The target is a CopC domain-containing protein from Sphingomonadaceae.

Target sequence: MPRTKFFRLTLAAAATLAATPLFAHPSLVTAKPAANATVAPTNKIDLVFDEKIMPANTRMQLMMTSMPGMAGHAPMKMPMSVMMGKDGKSVMVMMKKPLTTGGYELRWMASGDDKEVVSGKYAFKVK

Starting minibinder sequence: QPFLLLDLSGLTDPAALDRAIRDFADAVLEDARREDGEGPPTEEELEADRAEYRRIFDELQAAQQ

Predicted structure:
Amino acid sequence: MPRTKFFRLTLAAAATLAATPLFAHPSLVTAKPAANATVAPTNKIDLVFDEKIMPANTRMQLMMTSMPGMAGHAPMKMPMSVMMGKDGKSVMVMMKKPLTTGGYELRWMASGDDKEVVSGKYAFKVK
Amino acid sequence: QPFLLLDLSGLTDPAALDRAIRDFADAVLEDARREDGEGPPTEEELEADRAEYRRIFDELQAAQQ
Repeated sequence: MPRTKFFRLTLAAAATLAATPLFAHPSLVTAKPAANATVAPTNKIDLVFDEKIMPANTRMQLMMTSMPGMAGHAPMKMPMSVMMGKDGKSVMVMMKKPLTTGGYELRWMASGDDKEVVSGKYAFKVK
Repeated sequence: QPFLLLDLSGLTDPAALDRAIRDFADAVLEDARREDGEGPPTEEELEADRAEYRRIFDELQAAQQ
């Protein structure tokens, strides 16, 4: 006689390979300061993504990576806040004080409707 | 350190937008003062900061064209 077993329904999620996970959206299409630019002191960073990003999955971090006379120090996290525009694509990163002379890296994480988190980063310098 | 983000997507009521911008500006300034070991902002400082955040909002609106 075959033994009757309690069968717990295990939902085997079939992984559907998305056509473009390596070039995933959202993508950062505009940045001011631009990648690898050297700029005057600023207290704002303008970003535009190619699609709406979900606020709940949005994270951003500004790091100071170098300063005059102390190149190669451990990165320092800079205080900042973020305002997302009504279109969900435009983002303003704001600091209470202008950035000082040094190297900086903006790191970001975001997702679109598919909820898959994408991350990116870029660097700029302040003179 | 808290990650401070204001989401304005989907807000269409001008009064709700103004309240959201003002409340966010106040929260950011208060947090910055606390982190620096300073006393709370004065009403004059709050009003100046709210005006700055309204200008930032207008800039974001213009950039969405």

Every structure and every effect on binding described here comes from computation, and none has been measured in an experiment.

## Candidate 1: position 7

Changing binder aspartate 7 to glutamate is predicted to be very harmful. In the starting design, which is the first running best, Asp7 lies in a loop against target Pro55. Glutamate keeps the charge and adds one methylene group, yet the candidate cannot be placed reliably on the target. The loop may need the shorter side chain, although its contact hardly explains so large an effect.

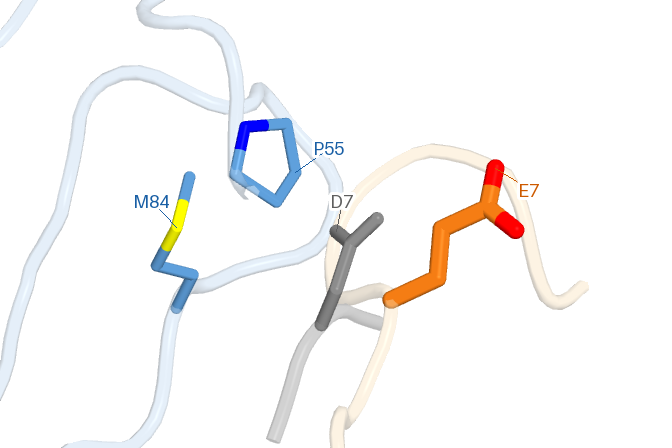
Aspartate 7 to glutamate, overlaid on the earlier pose near target Pro55 and Met84, with the old side chain gray, the new one orange and target residues blue. Each close-up shows one of several predicted models, with close polar atoms joined by dashes; the discussion ignores those that don't recur across predictions.

## Candidate 2: position 3

With phenylalanine 3 changed to leucine, predicted binding is weaker. Binder Phe3, a loop residue, rests against target Thr58, Arg59, Met60 and Val82, whereas the position of the leucine variant is uncertain. Leucine is also hydrophobic, so the broad, flat ring is probably what suits this patch.

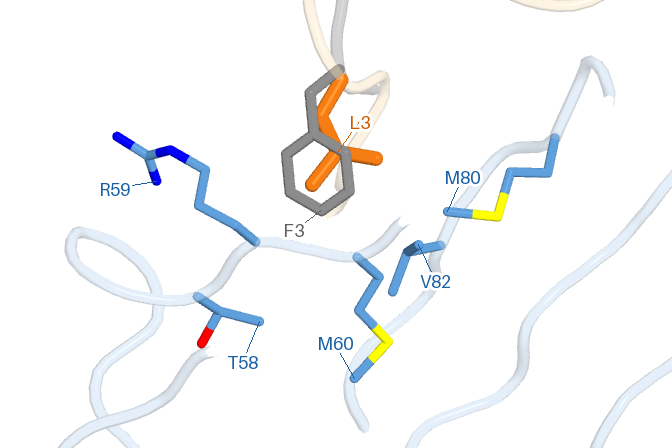
Phenylalanine 3 to leucine, with target Thr58, Arg59, Met60, Met80 and Val82.

## Candidate 3: positions 3 and 49

The pairing of phenylalanine 3 to isoleucine with aspartate 49 to alanine is computed to be strongly unfavorable. It removes both the aromatic ring and the salt bridge from Asp49, in the binder's second helix, to target Lys96. No dependable model of the complex results, and either loss could be responsible.

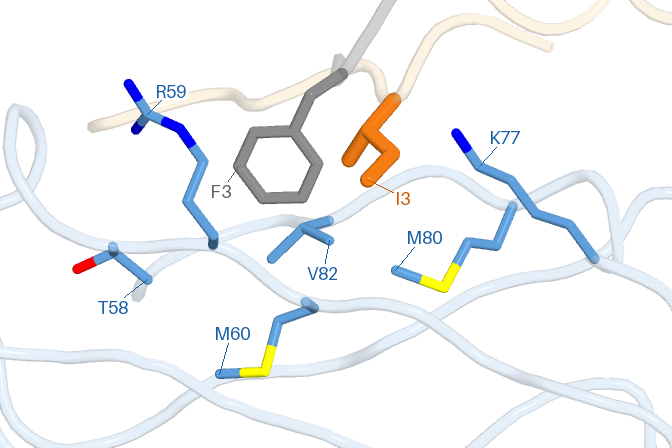
Phenylalanine 3 to isoleucine, among target residues including Thr58, Arg59, Met60 and Val82.

## Candidate 4: position 9

The edit of serine 9 to threonine is predicted to be harmless but brings no gain, so it is not retained. Either small hydroxyl residue in this binder loop touches target Lys86. Binder Leu8 loses its contact with target Met83 and its backbone hydrogen bond to Met84, which suggests that these interactions are dispensable.

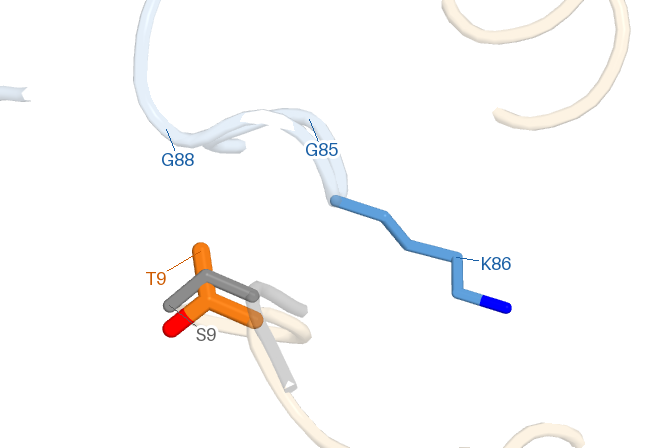
Serine 9 to threonine, beside target Gly85, Lys86 and Gly88.

## Candidate 5: positions 5 and 6

Computed binding goes down sharply on changing leucine 5 to phenylalanine and leucine 6 to asparagine. Both belong to the binder's strand: Leu5 lies against target Thr58, Val82 and Met84, while Leu6 covers target Met83 and forms backbone hydrogen bonds with Val82 and Met84. The new contacts are unresolved. The ring may crowd its neighbors, or the polar amide may be a poor partner for methionine.

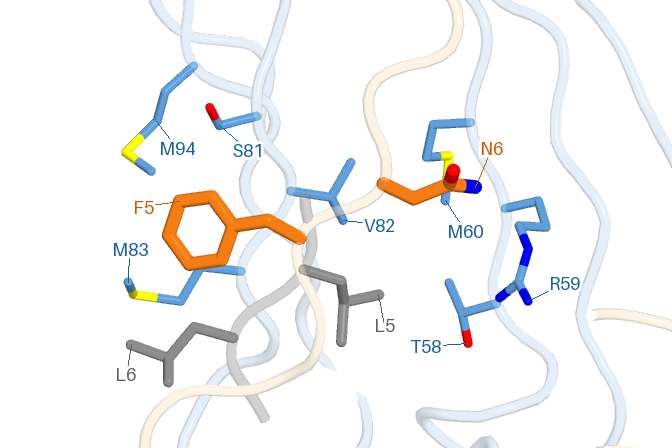
Leucine 5 to phenylalanine and leucine 6 to asparagine, near target residues including Thr58, Val82 and Met83.

## Candidate 6: position 4

Changing leucine 4 to glutamate is expected to give a much weaker binder. Leu4, in the binder's strand, touches target Ser81 and pairs through its backbone with target Val82. The variant has no well-defined placement, perhaps because a charged side chain is costly to shield from water where the strands meet.

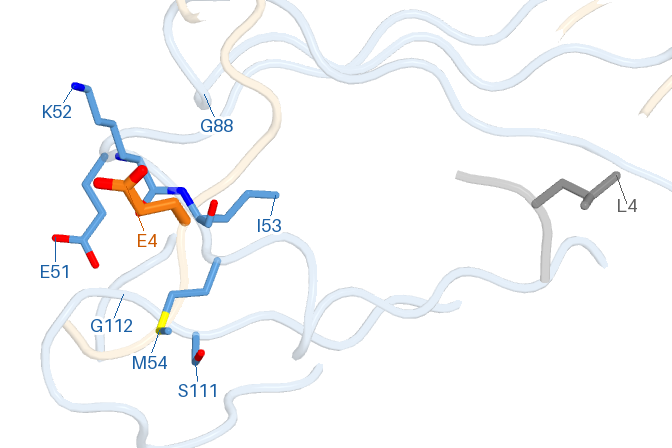
Leucine 4 to glutamate, overlaid on the earlier pose, with target residues including Glu51, Lys52, Ile53 and Met54.

## Candidate 7: positions 3 and 6

Together, phenylalanine 3 to alanine and leucine 6 to valine are computed to be unfavorable. Both shorten hydrophobic binder side chains, plausibly leaving the target less covered around Met60 and Met83. The modelled complex is too uncertain to confirm this or to divide the cost between the edits.

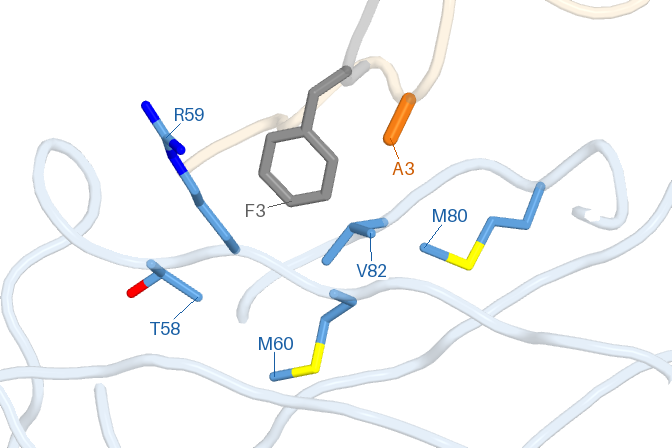
Phenylalanine 3 to alanine, with target Thr58, Arg59, Met60, Met80 and Val82.

## Candidate 8: position 4

The edit of leucine 4 to valine makes predicted binding far weaker. Valine generally suits strands, but the binder's contacts with target Ser81 and Val82 can no longer be assigned with confidence. Since glutamate also fares badly, the position seems to need a side chain that is both nonpolar and larger than valine.

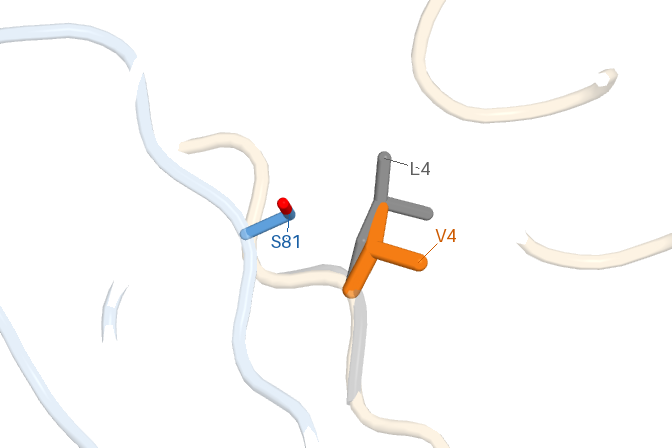
Leucine 4 to valine, next to target Ser81.

## Candidate 9: positions 6 and 57

Combining leucine 6 to valine with phenylalanine 57 to tyrosine is predicted to be harmful. One edit trims the side chain over target Met83, and the other adds a hydroxyl to a second-helix ring beside target Lys86. How this variant sits is unclear. Valine 6 is shared with candidate 7, which casts suspicion on it without isolating its effect.

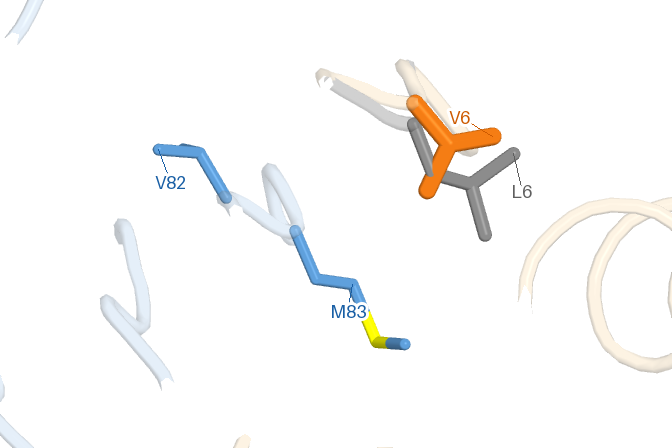
Leucine 6 to valine, with target Val82 and Met83.

## Candidate 10: positions 7 and 8

On changing aspartate 7 to valine and leucine 8 to tyrosine, computed binding goes down steeply. The original binder loop residues touch target Pro55 and Met83, respectively, while their replacements have no trustworthy placement. The result fits the sensitivity of position 7 in candidate 1, though the bulky tyrosine may also contribute.

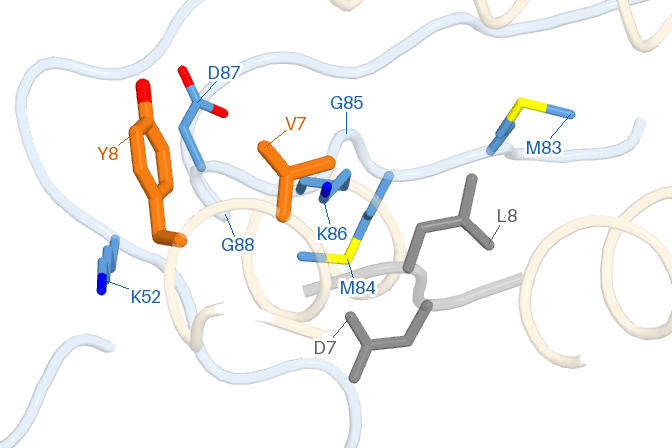
Aspartate 7 to valine and leucine 8 to tyrosine, overlaid on the earlier pose, with target Lys52 and Met83 through Gly88.

## Candidate 11: positions 4 and 53

A design carrying leucine 4 to asparagine and tyrosine 53 to isoleucine is expected to be a far weaker binder. Tyr53, in the binder's second helix, hydrogen-bonds to target Ser81 and lies against Met83 and Met94. Isoleucine lacks its ring and hydroxyl, and asparagine makes the sensitive position 4 polar. Either could explain why no reliable arrangement emerges.

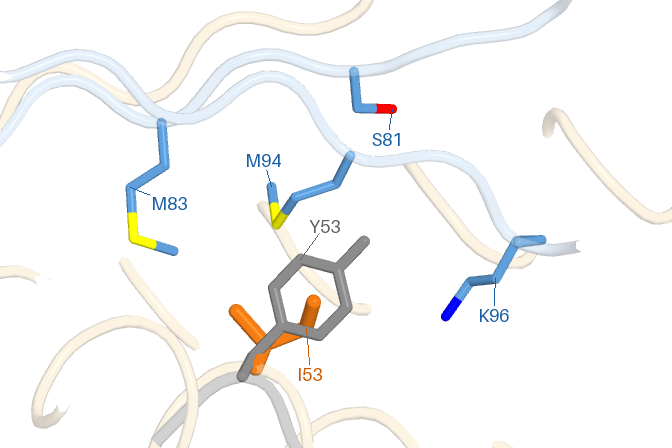
Tyrosine 53 to isoleucine, with target Ser81, Met83, Met94 and Lys96.

## Candidate 12: position 11

Changing leucine 11 to valine is predicted to be very helpful, and this candidate becomes the running best. Binder Leu11 only grazes target Lys86, whereas Val11 hydrogen-bonds to it through the backbone. Binder Gln61 gains a hydrogen bond to the backbone of that lysine, and Ile56 reaches target Lys44. Meanwhile, binder Leu8 releases target Met83 and Met84, and Ser9 leaves Lys86. The smaller side chain probably acts indirectly, by letting its loop settle differently.

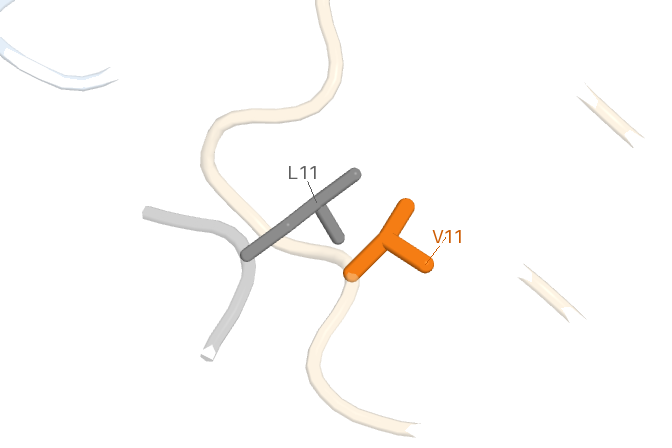
Leucine 11 to valine, with no target residue near enough to be drawn.

## Candidate 13: positions 56 and 64

With isoleucine 56 changed to valine and glutamine 64 to histidine, predicted binding is stronger, and both second-helix edits are carried forward. Binder Val56 keeps target Met92 and Met94 but gives up Lys44 and Met83. Gln64 hydrogen-bonds to target Asp87, whereas His64 bonds to target Asp46 and rests against Val48 and Ser90. A ring that can both pack and donate a hydrogen bond may suit these strands, but neither edit is tested alone.

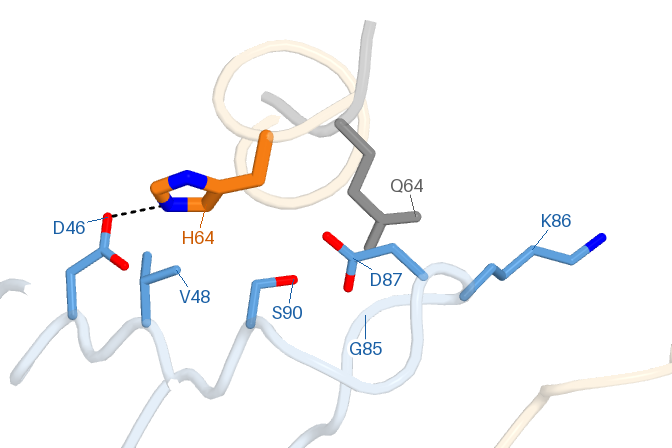
Glutamine 64 to histidine, among target residues including Asp46, Val48, Asp87 and Ser90.

## Candidate 14: positions 17 and 28

The first-helix edits leucine 17 to glutamine and valine 28 to aspartate are computed to be unfavorable and are dropped. Binder Val28 lies against target Ser81 and Lys96, and Asp28 adds a hydrogen bond to the former and a salt bridge to the latter. These may not repay the cost of stripping water from a carboxylate. Alternatively, binder Leu17, which has no stable target contact, may support the fold better than a glutamine that only brushes target Lys86.

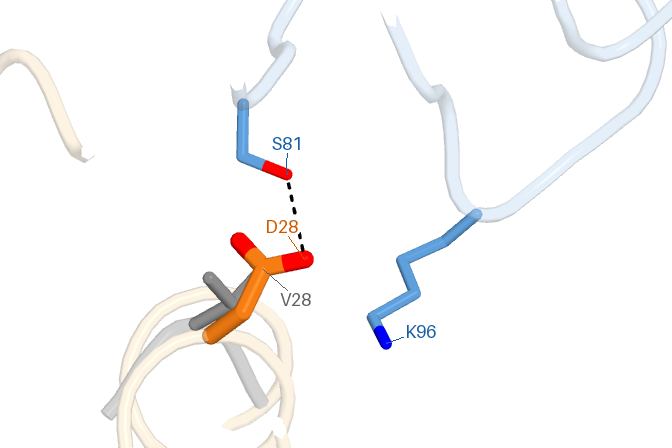
Valine 28 to aspartate, beside target Ser81 and Lys96.

## Candidate 15: positions 56 and 60

Computed binding goes up on changing valine 56 to isoleucine and leucine 60 to phenylalanine, making this the running best. Binder Phe60 keeps the leucine's contacts with target Met83, Gly85, Ser90 and Met92 and extends to Val91, while the restored Ile56 trades target Met92 and Met94 for Lys44. Elsewhere, binder Phe24 gains target Met94 and His64 hydrogen-bonds to target Ser90, although Tyr53 loses its bond to target Ser81. The ring plausibly fills the methionine-lined surface better, but its share of the gain is not isolated.

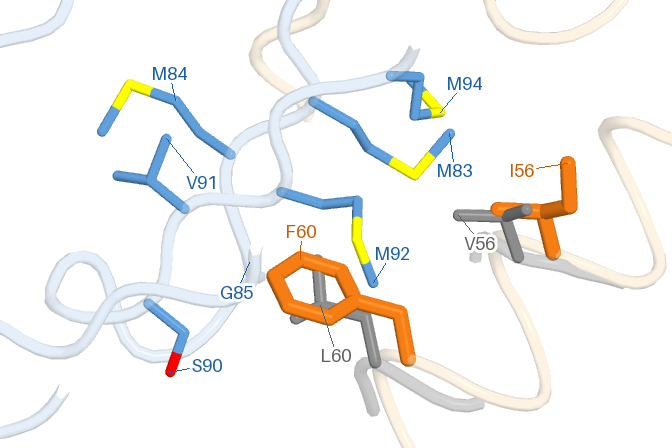
Leucine 60 to phenylalanine and valine 56 to isoleucine, with target residues including Met83, Ser90, Val91 and Met92.

## Candidate 16: position 8

The edit of leucine 8 to aspartate is predicted to be severely harmful. Binder Leu8 now only skims target Lys86, and Asp8 has no consistent partner, so their own contacts explain little. However, binder Pro2 gains a backbone hydrogen bond with target Val82, Phe3 loses target Met60, and Leu5 loses target Thr58 and Val82. This suggests that the strand slips when a charge replaces a hydrophobic anchor in the adjoining loop.

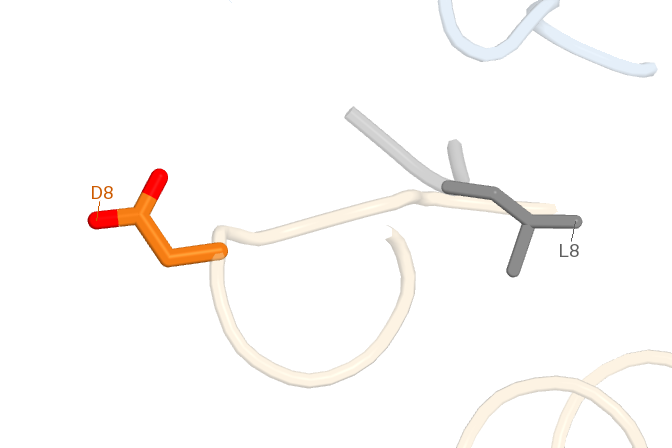
Leucine 8 to aspartate, with the old binder overlaid on the new pose and no target residue close enough to be drawn.

## Candidate 17: position 4

Changing leucine 4 to phenylalanine leaves predicted binding essentially unchanged, and the running best stands. Binder Phe4 preserves the backbone hydrogen bond to target Val82 and touches Ser81, while other contacts are both gained and lost. Set against glutamate and valine, this tolerance supports a preference for a large hydrophobic residue.

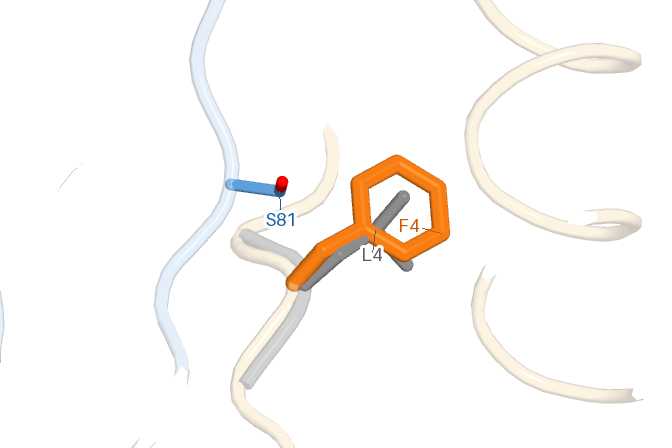
Leucine 4 to phenylalanine, next to target Ser81.

## Candidate 18: position 57

With phenylalanine 57 changed to leucine, the design is expected to be a weaker binder and is set aside. Binder Phe57 spans target Met83 and Lys86, but Leu57 reaches only the methionine, and binder Val11 loses its hydrogen bond to the lysine. The ring may therefore help to hold Lys86 against the binder's loop.

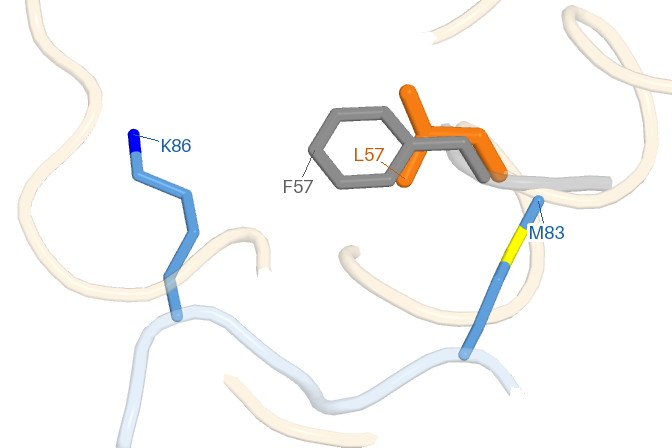
Phenylalanine 57 to leucine, with target Met83 and Lys86.

## The resulting design

The best design overall is candidate 15, whose predicted binding is far stronger than that of the start. Its net edits are leucine 11 to valine, leucine 60 to phenylalanine and glutamine 64 to histidine.

Final sequence: QPFLLLDLSGVTDPAALDRAIRDFADAVLEDARREDGEGPPTEEELEADRAEYRRIFDEFQAAHQ

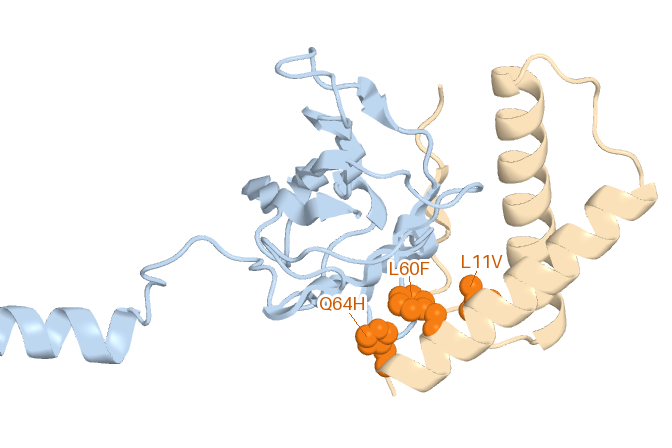
The whole final complex, with the target pale blue, the binder pale orange and the side chains that differ from the start as orange spheres.

The predictions favor a binder that pairs a strand with the backbone of target Val82 and Met84 and covers the surrounding methionine-rich surface. On the binder, this means phenylalanine at position 3, leucine or phenylalanine at 4, aspartate at 7 and leucine at 8, with the leucines at 5 and 6 supported only by combined edits. Around target Lys86, they favor valine at 11 and phenylalanine at 57. Paired edits also point to an aromatic ring at 60 against target Met83 and Met92, and to histidine at 64 near target Asp46.

The predictions disfavor shrinking the hydrophobic side chains at binder positions 3, 4 and 57, placing acidic residues at 4 or 8, and lengthening Asp7. Nor do added polar contacts ensure a computed gain, whereas residues that scarcely meet the target, as at 8 and 11, can matter greatly, probably by positioning those that do.